# Mutations in an antibody Fv against a tail terminator

An aspartate projects from a helix of the target, a tail terminator protein, placing a negative charge beside a largely nonpolar stretch of alanine, leucine and proline.

Target sequence: MARPRLELQKILKDIVPNVYFQPPNNLQMAYPCIIYARDNMDVSYADNGPYRHAIRYEVTVIDQNPDSALVDQVALLPLASHNRFFTADNLNHDVFTLYF

Starting Fv: VH: EVQLQESGPSLVKPSQTLSLTCSVTGDSESFPLWSWIRKFPGNKLEYMGYIRYRGKTNYHPSLKSRISITRDTSKNQHYLQLSSVTTEDTATYYCANGGFAYWGEGTLVTVSA VL: DIVLTQSPATLSVTPGDSVSLSCRASQSVPKLLHWYQQKSHESPRLLIKYQSFLESGIPSRFSGSGSGTDFTLSINSVETEDFGMYFCQQGLKLPFTFGGGTKLEIK

All structures and binding outcomes described here come from computational prediction, not measurement. Numbering is sequential along each chain and follows no antibody scheme. Each variant is built on and compared with the incumbent, the best design up to that point.

## Heavy-chain Y53W and K56N, light-chain L92M

Heavy-chain Y53 hydrogen-bonds to target H82 and D94, heavy-chain K56 pairs with the helical aspartate, D72, and light-chain L92 touches target D14. Replacing all three is computed to be strongly unfavorable. No reliable pose emerges, so the lost charge and bulkier ring are only possible causes.

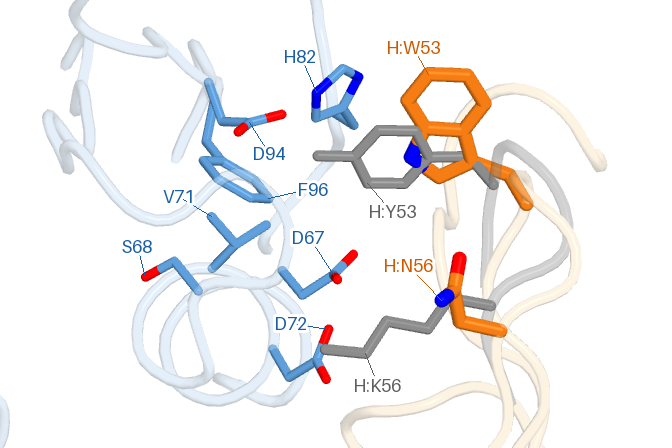
Heavy-chain Y53W and K56N near target D72, H82 and D94, with old side chains gray, new ones orange and target residues blue. Dashes in these pictures mark polar contacts in a single prediction; only those that persist from model to model count as bonds in the text.

## Heavy-chain P32L, light-chain Y50M and F53W

Heavy-chain P32 rests on target A75, S81 and F96; light-chain Y50 and F53 share target F100, with the tyrosine also covering I11, L77 and P78. The variant underperforms badly in silico. Its placement is uncertain, though removing two aromatic rings plausibly costs packing.

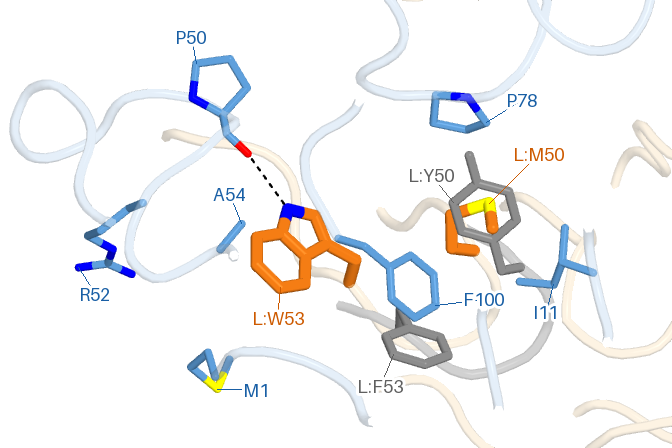
Light-chain Y50M and F53W beside target I11, P78 and F100.

## Heavy-chain Y50E and Y53T, light-chain P30N

Heavy-chain Y50 hydrogen-bonds to target D72 and lies against L76, heavy-chain Y53 reaches target H82 and D94, and light-chain P30 meets target D14. These substitutions are predicted to be severely damaging. The complex cannot be modelled reliably; repulsion between the new glutamate and D72 may contribute.

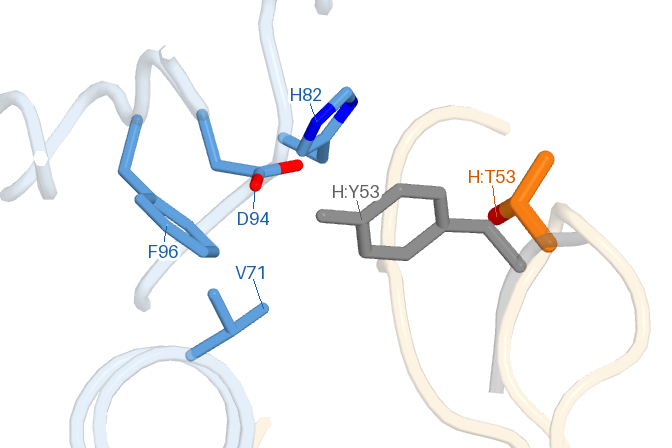
Heavy-chain Y53T among target V71, H82, D94 and F96.

## Heavy-chain E29R and A101E, light-chain F53M

Heavy-chain E29 has no stable partner, heavy-chain A101 touches target L79, and light-chain F53 contacts target E7 and F100. The combination outperforms the starting design in silico and becomes the incumbent.

Heavy-chain E101 lies against target P78 and L79 and hydrogen-bonds to the L79 backbone, a plausible gain because alanine's side chain cannot do so. Heavy-chain R29 stays unengaged, light-chain M53 keeps F100, and heavy-chain R54 gains a salt bridge to target D94. Individual contributions remain unresolved.

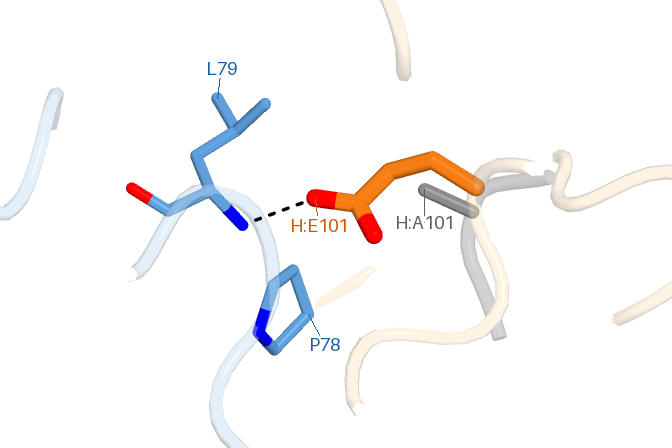
Heavy-chain A101E beside target P78 and L79.

## Heavy-chain P32I, R52N and K56R

Heavy-chain P32 now touches target A75, A80 and F96, while heavy-chain R52 and K56 both form salt bridges to target D72. The set is predicted to be beneficial and is carried forward.

The isoleucine contacts target A75, H82 and F96. The asparagine hydrogen-bonds to D72, and the new arginine retains a salt bridge while reaching target A69. Fuller nonpolar packing and less crowding of positive charge may together outweigh the packing that heavy-chain Y53 loses.

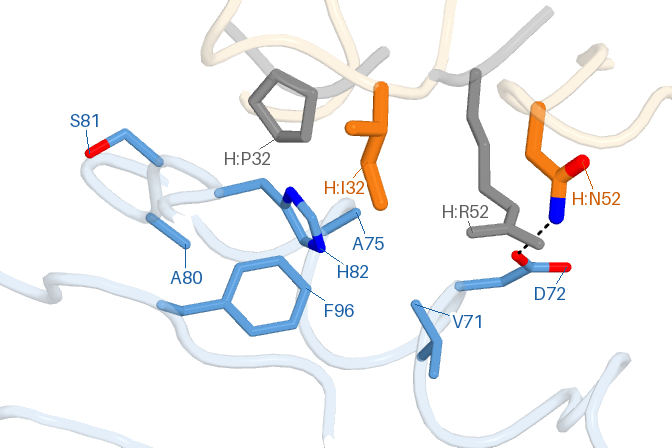
Heavy-chain P32I and R52N near target D72, A75, H82 and F96.

## Heavy-chain R56K, light-chain Y50S and F96Y

Heavy-chain R56 pairs with target D72, and light-chain F96 contacts target L76. Light-chain Y50 spans target I11, P78 and F100 and hydrogen-bonds to the P78 backbone. The result is computed to be highly unfavorable, with no dependable pose. Earlier incumbents accommodate the lysine, which casts suspicion on the light-chain mutations.

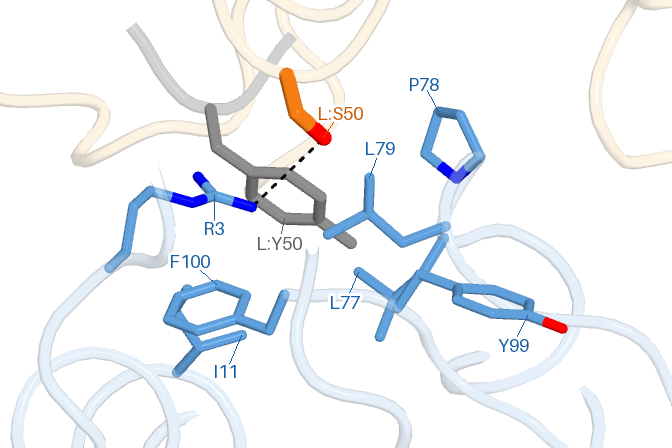
Light-chain Y50S near target I11, P78 and F100.

## Heavy-chain Y50Q

Glutamine replaces the tyrosine that hydrogen-bonds to target D72 and leans on D72 and L76. This mutation alone is predicted to be strongly deleterious. Although the new contacts are uncertain, a flexible amide probably cannot reproduce a rigid ring that both covers leucine and positions a hydroxyl.

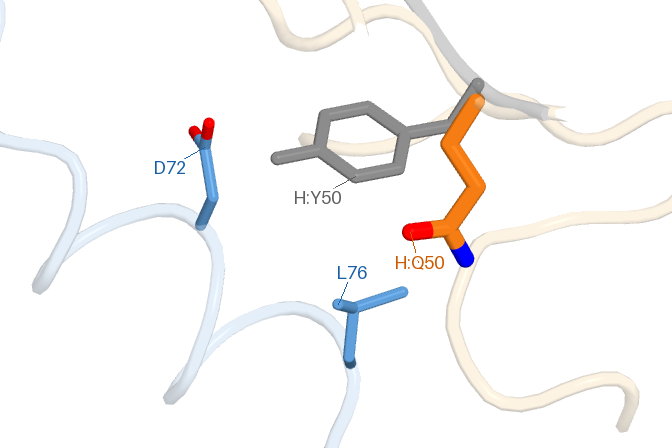
Heavy-chain Y50Q, superimposed on the incumbent's pose, with target D72 and L76.

## Heavy-chain L33Y and Y53D

Heavy-chain L33 sits against target D72, A75 and L76, and heavy-chain Y53 hydrogen-bonds to target D94. In silico, the pair greatly underperforms the incumbent and yields no trustworthy pose. Tyrosine may crowd the helix, and aspartate may repel D94.

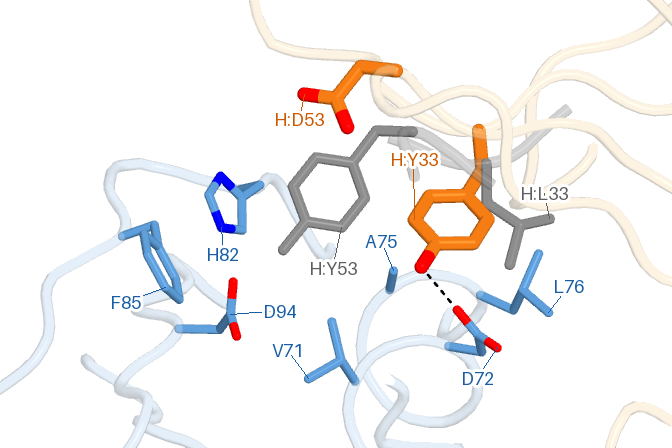
Heavy-chain L33Y and Y53D near target A75, L76 and D94.

## Heavy-chain R29G and R54I

Heavy-chain R29 grazes target H82, while heavy-chain R54 hydrogen-bonds to the backbone of target P66. Exchanging both arginines is predicted to be very damaging. Glycine makes no lasting contact, and isoleucine touches target D67 without the hydrogen bond. That loss or a more flexible CDR-H1 could be responsible, despite new bonds from heavy-chain R56 to the target backbone.

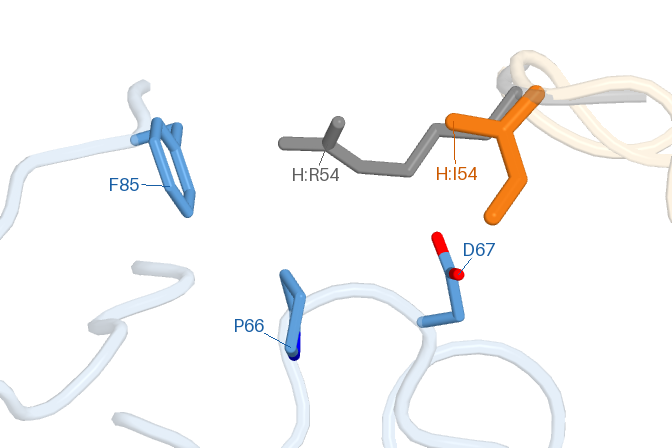
Heavy-chain R54I beside target P66, D67 and F85.

## Light-chain Y50N

Asparagine replaces the ring that bridges target I11, P78 and F100 and bonds to the P78 backbone. The change is computed to be sharply unfavorable. Only the F100 contact survives, suggesting that a short polar side chain can neither cover this nonpolar patch nor reach the backbone.

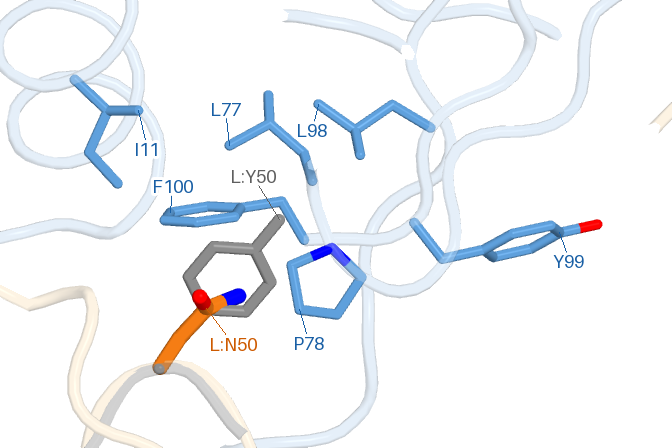
Light-chain Y50N among target I11, P78 and F100.

## Light-chain K31Y, Y50N and L54I

The same Y50N mutation is joined by changes at light-chain K31, which pairs with target E7 and touches I11, and light-chain L54, which lacks a steady contact. This variant underperforms by a wide margin in silico. The new tyrosine contacts target E7, K10 and I11 and hydrogen-bonds to K10, apparently without compensating for an asparagine that only brushes F100.

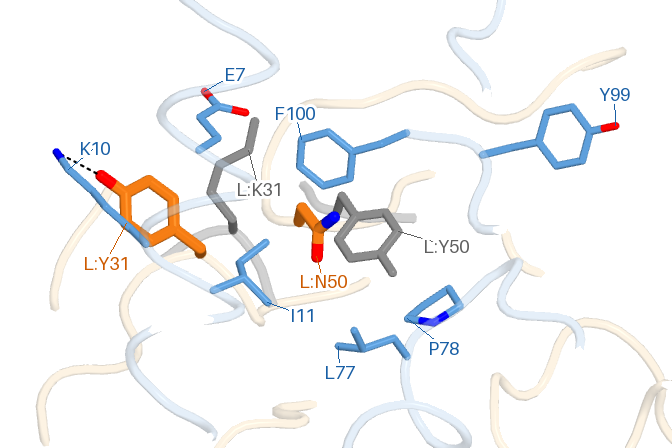
Light-chain Y50N and K31Y near target E7, K10, I11 and F100.

## Heavy-chain E101H, light-chain Y50P and E55M

Heavy-chain E101 and light-chain Y50 bond to the target backbone at L79 and P78, respectively, and light-chain E55 skims L79. Together the mutations are predicted to be highly deleterious. The pose shifts, with proline touching P78, histidine scarcely reaching the target and methionine disengaged. Losing the backbone bonds is a likely cause.

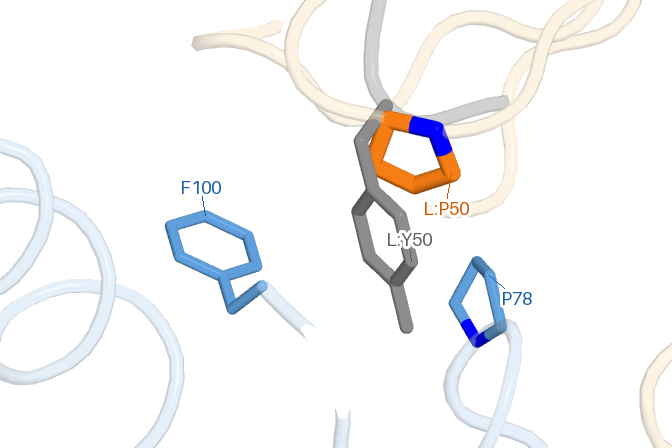
Light-chain Y50P with target P78 and F100, the incumbent superimposed on the new pose.

## Light-chain K49Y

Tyrosine replaces a framework lysine lying against target P78 and L79. The mutation is predicted to be advantageous and enters the incumbent. Its partners are unchanged, so the contacts alone do not explain the gain; a ring may suit these nonpolar residues better than a charged side chain.

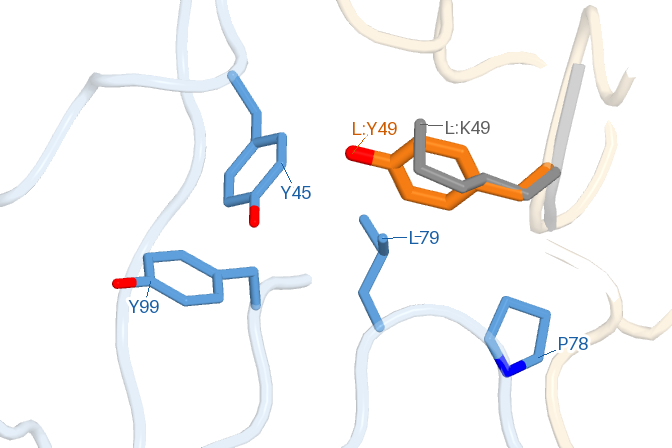
Light-chain K49Y beside target P78 and L79.

## Light-chain S52D

Aspartate replaces a serine with no persistent target contact. The effect is predicted to be neutral, and the incumbent keeps serine. A salt bridge forms with target R3, but the cost of removing water from both charges may cancel its benefit.

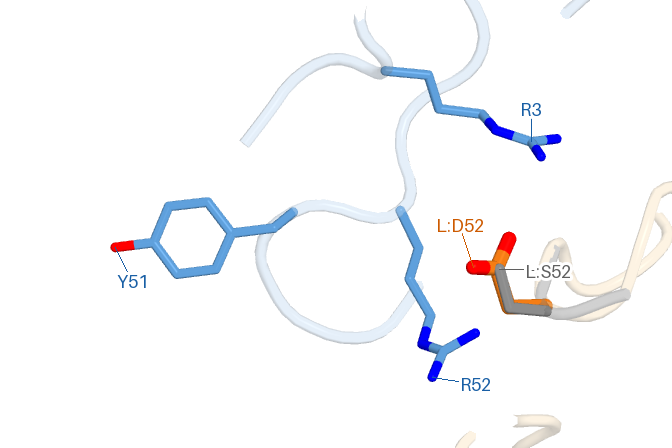
Light-chain S52D near target R3, Y51 and R52.

## Light-chain P30L and K31V

Light-chain P30 has no steady partner at this stage, whereas light-chain K31 pairs with target E7 and touches I11. The double mutation is computed to be favorable and is retained.

Leucine contacts target K10 and I11, and valine meets target F100. Light-chain S52 gains a hydrogen bond to target R3, and light-chain M53 reaches target M1 and A2. Broader packing appears to outweigh the lost salt bridge.

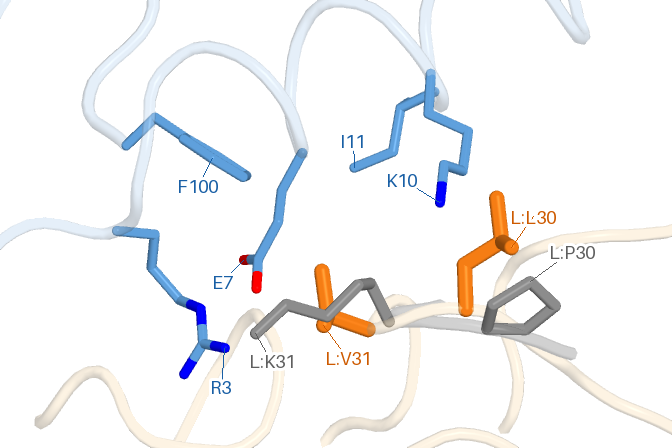
Light-chain K31V and P30L near target E7, K10, I11 and F100.

## Heavy-chain L33I, light-chain V31L and M53F

Heavy-chain L33 contacts target D72, A75 and L76, light-chain V31 touches target F100, and light-chain M53 lies along target M1, A2, R3 and A54. The variant underperforms in silico and is dropped. Isoleucine keeps the same partners, leucine moves to target R3 and E7, and phenylalanine trades M1 and A2 for target H53 and F100. Poorer shape matching is possible, but the contacts give no clear explanation.

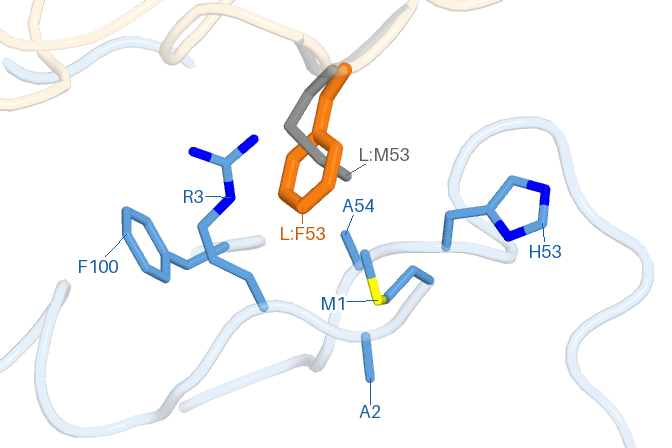
Light-chain M53F among target R3, H53, A54 and F100.

## Heavy-chain L33F, light-chain Y49L and Y50L

Heavy-chain L33 rests on the target's D72 helix, while light-chain Y49 and Y50 together cover target L77 to L79 and F100. These replacements are predicted to be severely deleterious. The first two keep their partners, but light-chain L50 loses L77, F100 and the P78 backbone bond, while its own backbone bonds to target R3. Heavy-chain S30 also loses its backbone bond to target H82, perhaps displaced by the phenylalanine. Either site could explain the decline.

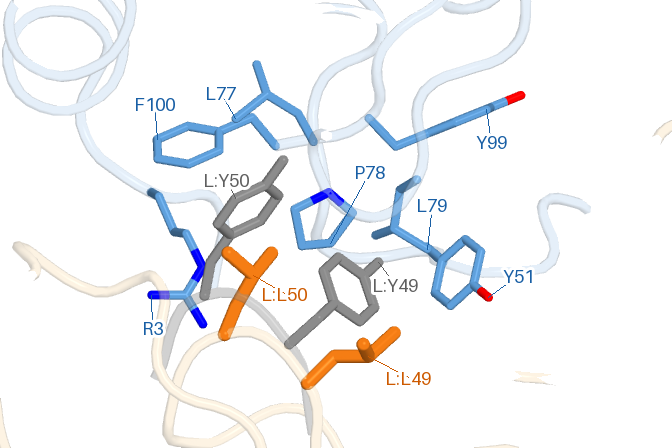
Light-chain Y50L and Y49L near target P78, L79 and F100.

## The resulting design

The best design, computed to be far more favorable than the start, carries heavy-chain E29R, P32I, R52N, K56R and A101E with light-chain P30L, K31V, K49Y and F53M.

Final Fv: VH: EVQLQESGPSLVKPSQTLSLTCSVTGDSRSFILWSWIRKFPGNKLEYMGYINYRGRTNYHPSLKSRISITRDTSKNQHYLQLSSVTTEDTATYYCANGGFEYWGEGTLVTVSA VL: DIVLTQSPATLSVTPGDSVSLSCRASQSVLVLLHWYQQKSHESPRLLIYYQSMLESGIPSRFSGSGSGTDFTLSINSVETEDFGMYFCQQGLKLPFTFGGGTKLEIK

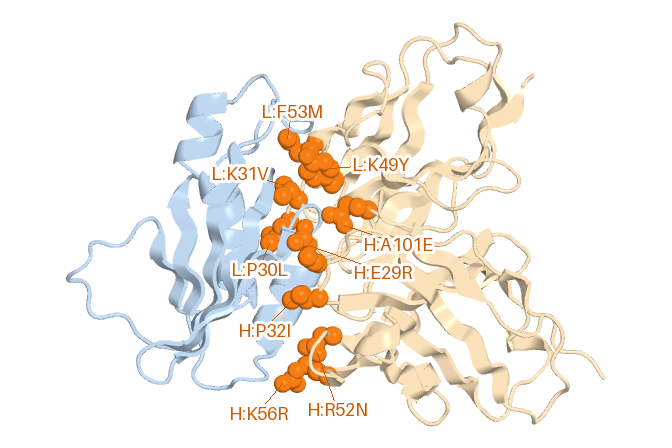
The whole final complex, with the target pale blue, the binder pale orange and mutated side chains as orange spheres.

## What the target wants from a binder

The predictions most clearly favor tyrosine at position 50 of both chains, each combining packing with a hydrogen bond: the heavy-chain ring at target D72 and L76, the light-chain ring at target P78 and F100. Tyrosine is also preferred over lysine at light-chain 49.

Grouped mutations give less direct support for hydrogen-bond donors around D72 (heavy-chain N52 and R56), polar groups reaching target D94 and the backbone at P66 and L79 (heavy-chain Y53, R54 and E101), and nonaromatic hydrophobic side chains at heavy-chain 32 and 33 and light-chain 30, 31 and 53.

The predictions disfavor shrinking either position-50 tyrosine and, more tentatively, placing acids near target D72 or D94 or aromatic rings at heavy-chain 33. An added salt bridge to target R3 brings no computed advantage.